Engineer: The target is an AMP-binding protein from Nocardia, possibly just one domain of it.

Target sequence: ARVNRLARTLIARGVGPEDRVALALRRGVDLVVAMYAVARAGGAYVPVDPDQAAERTDYILRTAAPVLVLTDRATGFTSDIAPVLAVDGAEVAVTPPAPVTDADRL

Starting nanobody, numbered sequentially: QVQLQESGGGLVQPGGSLTLSCAASGYTSGIFLVGWFRQAPGKENEGVAAINIGNGRATYADSVKGRFTISRDNAKDTVYLRMNSLKPEDTAIYYCASFVIDPRTFTAKPYWGQGTQVTVSS

The two are predicted to dock like this:
């Protein structure tokens, strides 16, 4: 259910096959889930280690130019470079968990 | 470019143990993260565990914490999931996934195995 809610949230924000989504998540199992959800939404994903120096993470974000950065409240990643969304925040929690189809990705 | 082969599944009684293997071949040098998912009949895929290849850090879903251990054999490009204290609700097809990063664009690509069945039943 969590994967489907995240995938639908990304689609609602307009994430598509030409877009990149950065993933700033400290726990590797959460990173795996997020990458699966981005792939189901049709986007490309950019993993970012939130514990790296800010200069390095800024460089990665400027280079990849993602449309969105996913984080969680425990990680608390912030950025001026792209909008940030917590995967355990209210927007994801209220999104229906229905399976994503090819029609949903248009 | 990366092929993954899971093995080690089977039938086991509740409380028993199994160890799953995920052997990677092909272009394995770019793999930065390996994870295990599982799919039970009629349910969605659930993330189980992941290991960071660079620093060896392992993380787990709450449902398996304390019972499952993910580890890596550096010499064999193989990741293991040791599953102890198995319960009927652990019954699922278990898939491994490897994630390869492009160092120029920082984008990642997933590669998936075909799955191995674990059945926990009396």
């Amino acid at each position: 259910a969590r994967v489907n809610r995240l995938a639908r949230t990304l689609i609602a924000r307009g994430v598509g096959p030409e877009d990149r989504v950065a993933l700033a998540l400290r726990r590797g199992v959460d990173l795996v889930v997020a990458m699966y959800a981005v792939a189901r939404a049709g986007g490309a994903y950019v993993p970012v280690d939130p514990d790296q120096a800010a200069e390095r993470t800024d460089y990665i974000l400027r280079t990849a130019a993602p449309v969105l950065v996913l984080t969680d409240r425990a990680t608390g990643f912030t950025s001026d470079i792209a909008p940030v969304l917590a995967v355990d925040g209210a927007e994801v929690a209220v999104t229906p968990p229905a399976p994503v189809t090819d029609a949903d990705r248009l | 470019q990366v092929q993954l082969q899971e093995s080690g599944g089977g039938l086991v009684q509740p409380g028993g143990s199994l160890t799953l293997s995920c052997a990677a071949s092909g272009y394995t040098s770019g793999i930065f993260l390996v994870g295990w998912f599982r799919q039970a009949p009629g349910k969605e895929n659930e993330g189980v565990a992941a290991i960071n290849i660079g620093n060896g850090r392992a993380t787990y879903a709450d449902s398996v914490k304390g019972r499952f251990t993910i580890s890596r054999d550096n010499a064999k490009d193989t990741v293991y999931l040791r599953m102890n204290s198995l319960k009927p609700e652990d019954t699922a097809i278990y898939y491994c996934a490897s994630f390869v990063i492009d160092p120029r664009t920082f984008t990642a690509k997933p590669y998936w195995g075909q799955g191995t069945q674990v059945t926990v039943s009396s």

Analyst: Every structure and binding outcome here comes from prediction, with nothing measured.

Engineer: What does T to Y at position 105 do? This CDR3 threonine only grazes target A64.

Analyst: Predicted affinity is lower. The variant has no reliable pose, so the cause is unclear, and the parent sequence stays.

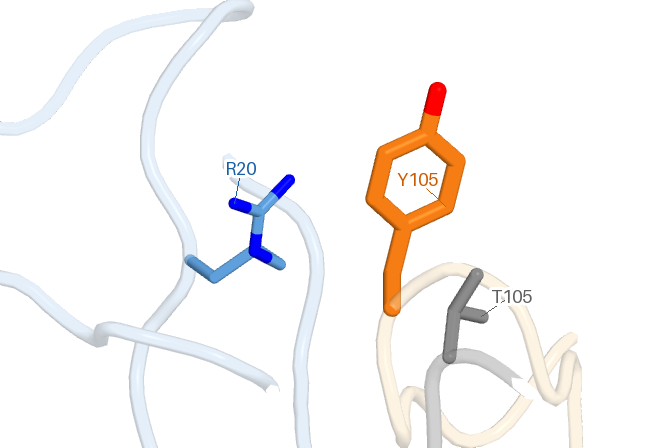
T to Y at position 105 near target R20, overlaid on the parent's pose, with the old side chain gray, the new orange and the target blue. Here and below, any dashes link polar atoms that lie close in one sampled model; only those that persist from model to model count as bonds in the text.

Engineer: How about L to V at position 33 with R to Y at position 104? In CDR1, L33 rests on target L31 and V32, while CDR3's R104 brushes target T63.

Analyst: The pair is predicted to bind more weakly. V33 reaches only target V32, and Y104 still hardly meets T63. Shortening the leucine may cost hydrophobic contact, but neither replacement is isolated.

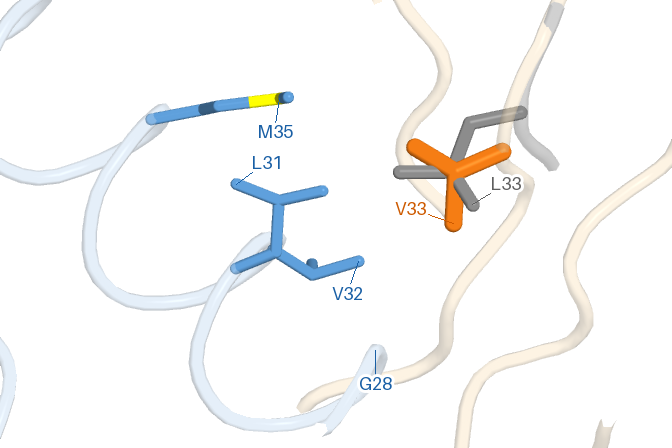
L to V at position 33, with target G28, L31, V32 and M35.

Engineer: What about T to N at position 107 plus P to L at position 110? These CDR3 residues lie against target R20 and Y45, respectively.

Analyst: That brings a large predicted loss, with no dependable pose. Removing proline could loosen the loop, though either replacement might be responsible.

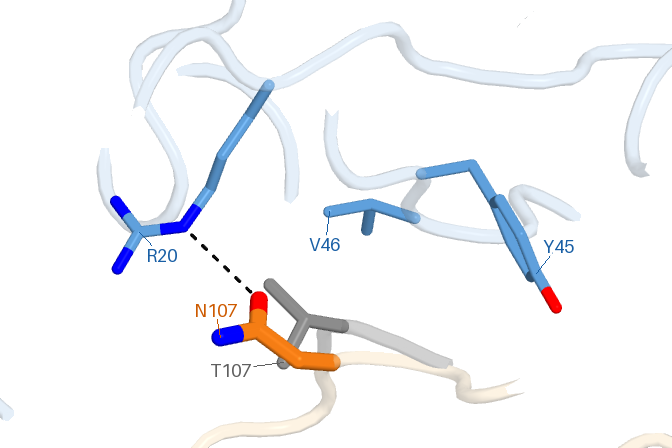
T to N at position 107, with target R20, Y45 and V46.

Engineer: And F to I at position 106? The CDR3 ring sits against Y59, I60 and T63 on a target helix.

Analyst: Predicted affinity is much lower, and the placement becomes uncertain. Isoleucine is hydrophobic too, but probably cannot cover that surface as a broad ring does.

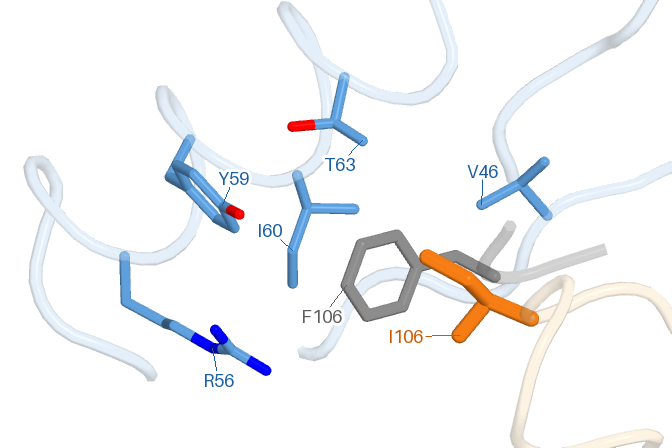
F to I at position 106, with target V46, R56, Y59, I60 and T63.

Engineer: Take N to D at position 52 with T to M at position 107. N52, in CDR2, has no consistent contact, and T107 touches target R20.

Analyst: This is a predicted gain and becomes the parent sequence. M107 keeps the R20 contact, while binder D52, F32 and L33 now meet target R27. Binder T59 and Y60 lose hydrogen bonds to target G28 and R27, respectively. Aspartate may complement R27's positive charge, and methionine may suit R20's long aliphatic stem, but the credit cannot be divided.

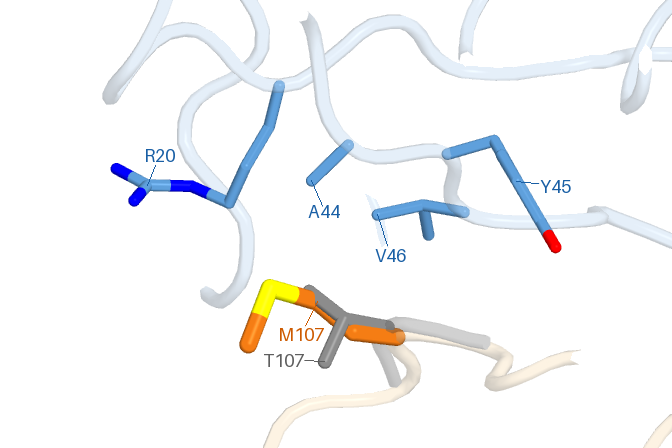
T to M at position 107, with target R20, A44, Y45 and V46.

Engineer: What happens with F to L at position 32? This CDR1 ring contacts target R27 and P47.

Analyst: The variant is predicted to bind far more weakly. L32 retains R27 but loses P47, and framework F37 and E44 shed contacts, although binder F99 gains some. The ring seems necessary to span both target residues.

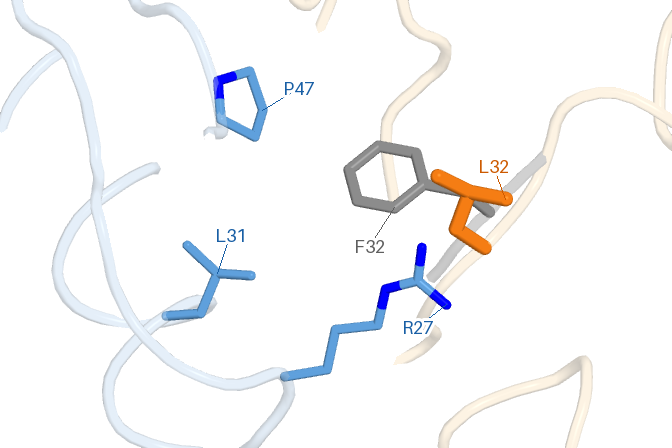
F to L at position 32, with target R27, L31 and P47.

Engineer: Consider A to T at position 108. This CDR3 alanine forms a backbone-to-backbone hydrogen bond with target Y45 and nestles against Y45 and P47.

Analyst: The predicted loss is large. Threonine preserves the bond and the Y45 contact but misses P47. A branched, polar side chain may fit poorly so close to the target strand.

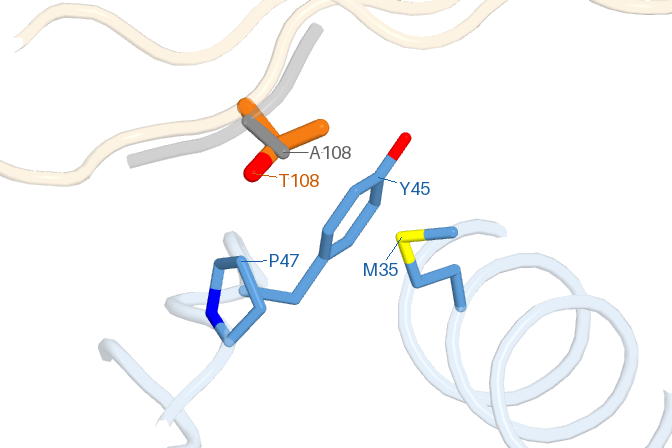
A to T at position 108, with target M35, Y45 and P47.

Engineer: How does M to H at position 107 fare? The methionine leans on target R20.

Analyst: Predicted affinity falls sharply. Histidine touches R20 and adds target V46, so the contacts alone don't explain it. A rigid, polar ring may adapt less well than a flexible chain.

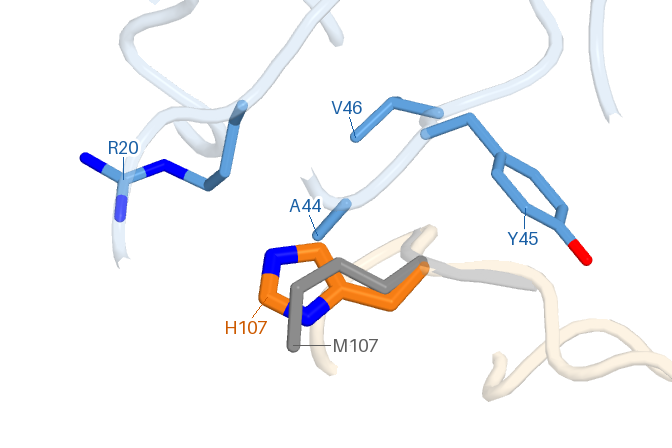
M to H at position 107, with target R20, A44, Y45 and V46.

Engineer: What of I to L at position 101 together with P to L at position 110? In CDR3, I101 meets target P47, and P110 lies by target Y45.

Analyst: Binding is predicted to be much weaker, and no convincing pose emerges. Both variants with L110 fare badly, which casts suspicion on it without clearing L101.

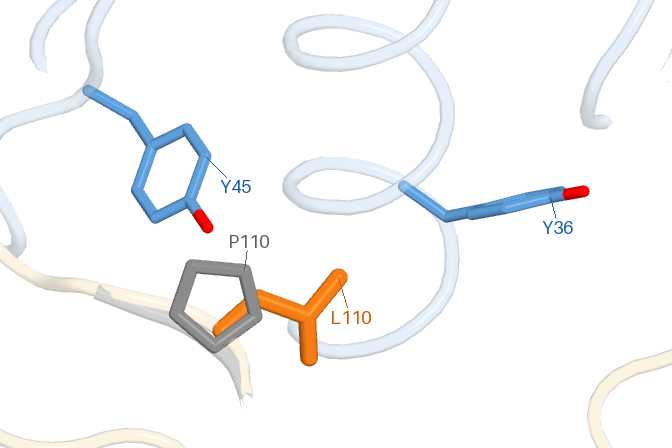
P to L at position 110, with target Y36 and Y45.

Engineer: And I to F at position 101 alone, changing the residue against target P47?

Analyst: It gives a large predicted loss. The ring still touches P47, while binder E44 loses its hold on target V3. The extra bulk might shift the nanobody, though the local contacts reveal little.

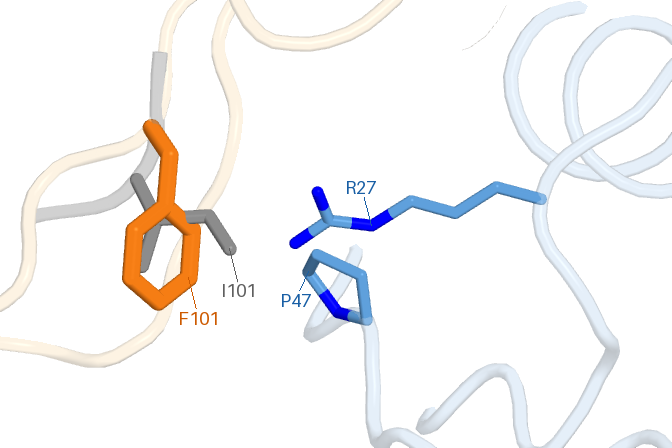
I to F at position 101, with target R27 and P47.

Engineer: What follows from G to M at position 35? This CDR1 glycine scarcely touches target V32.

Analyst: Predicted affinity is far lower. Methionine reaches V32, but binder L33 loses that contact, and binder E44 lets go of target A1. The added side chain probably crowds an already useful arrangement.

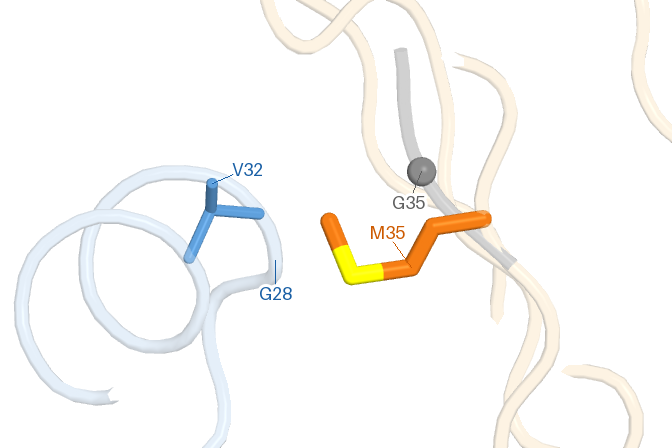
G to M at position 35, with target G28 and V32.

Engineer: How about G to D at position 54, a CDR2 residue with no stable target contact?

Analyst: It is predicted to bind more tightly, so D54 joins the parent sequence. The aspartate forms a salt bridge with target R27. That charge pairing is the likely reason, and it costs no existing contact.

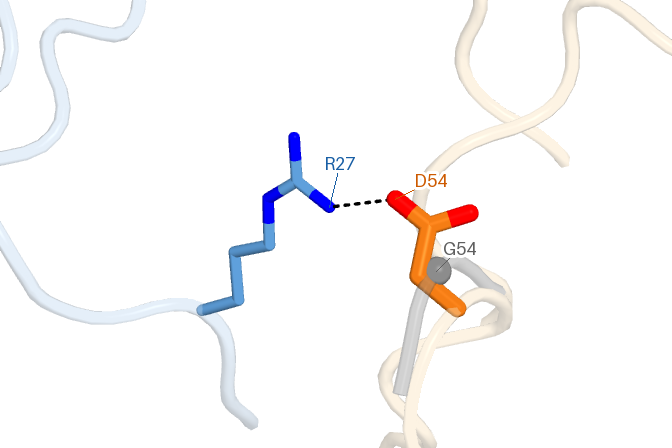
G to D at position 54, with target R27.

Engineer: What about L to Y at position 33? The leucine now touches target R27, L31 and V32.

Analyst: Predicted affinity drops steeply, and the pose is unreliable. Tyrosine may be too large and polar here. Together with the valine variant, this suggests leucine's size suits the site.

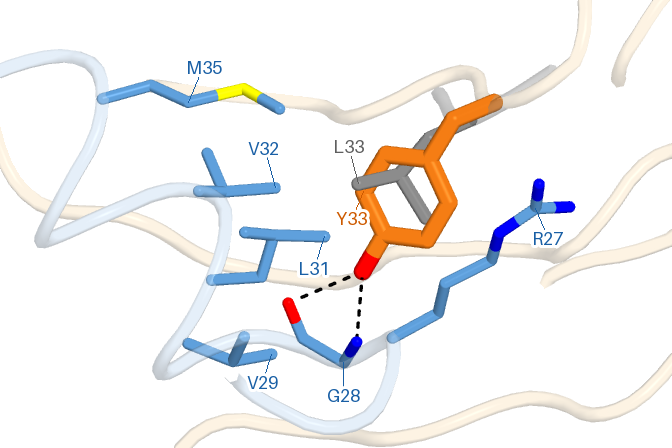
L to Y at position 33, with target R27, G28, V29, L31, V32 and M35.

Engineer: What does A to T at position 108 do in this parent sequence? Alanine still has its backbone bond to target Y45 and touches Y45 and P47.

Analyst: Again there is a large predicted loss. This time threonine keeps all those contacts and adds target M35, so losing P47 cannot explain both results. A preference for a small, unbranched residue would fit both.

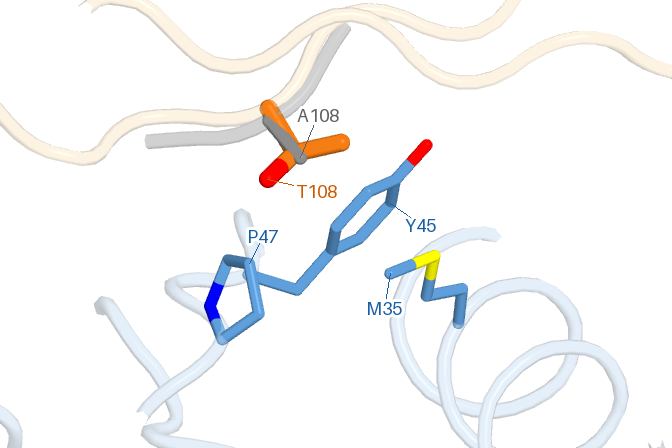
A to T at position 108, with target M35, Y45 and P47.

Engineer: Take F to W at position 99. This CDR3 ring lies against target V32, M35 and Y45.

Analyst: Predicted affinity is higher, and W99 enters the parent sequence. Tryptophan keeps those contacts and adds a hydrogen bond to target Y45, although binder P110 eases away from that tyrosine. The indole probably helps by combining a broad hydrophobic face with a hydrogen-bond donor.

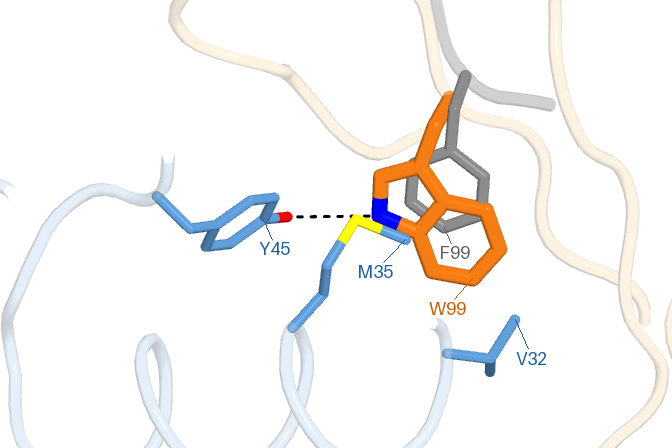
F to W at position 99, with target V32, M35 and Y45.

Engineer: And P to F at position 110? The proline now only skims target Y45.

Analyst: The variant is predicted to bind much more weakly, with no trustworthy pose. As in both leucine variants, proline's backbone constraint may be missed, or the larger residue may not fit.

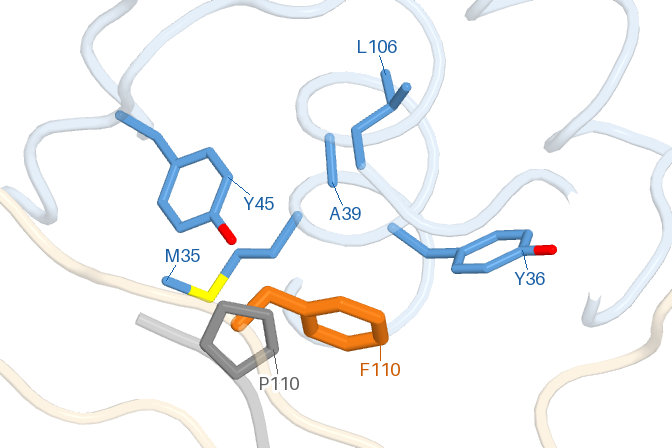
P to F at position 110, with target M35, Y36, A39, Y45 and L106.

Engineer: Which design comes out best overall?

Analyst: The one carrying D52, D54, W99 and M107. It has a confidently modelled interface and a large predicted gain over the start.

Its sequence: QVQLQESGGGLVQPGGSLTLSCAASGYTSGIFLVGWFRQAPGKENEGVAAIDIDNGRATYADSVKGRFTISRDNAKDTVYLRMNSLKPEDTAIYYCASWVIDPRTFMAKPYWGQGTQVTVSS

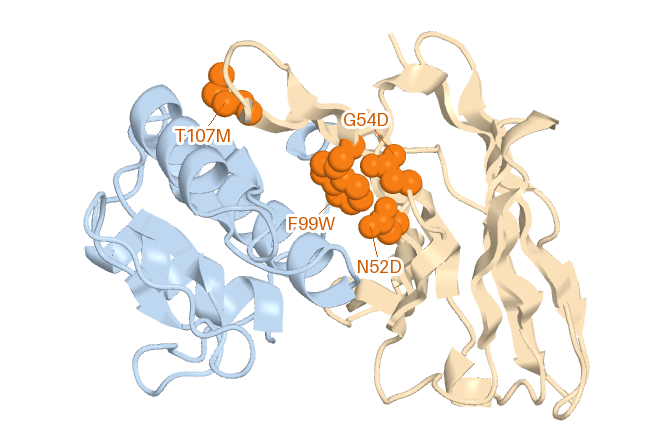
The final complex, with the target pale blue, the binder pale orange and side chains differing from the start as orange spheres.

Engineer: What does this target want from a binder?

Analyst: The predictions favor acidic residues near target R27, where binder D52 and D54 both form salt bridges in the final model. They also favor closely fitted hydrophobic side chains: L33 against target L31 and V32, I101 against P47, and probably the flexible M107 along R20. Aromatic rings suit binder 32, spanning target R27 and P47, and binder 106, covering Y59, I60 and T63. At binder 99, tryptophan covers target V32 and M35 while hydrogen bonding to Y45.

The framework contributes too, though no variant tests it: F37, N45 and W112 meet target Y36, and E44 hydrogen bonds to the target's N-terminal end.

The predictions favor keeping binder G35 and A108 small, preserving A108's backbone bond to target Y45, and retaining P110. They disfavor swapping the rings at 32 or 106 for aliphatic chains, or introducing rings at 33, 101, 105, 107 or 110. An extra contact does not by itself mean higher predicted affinity.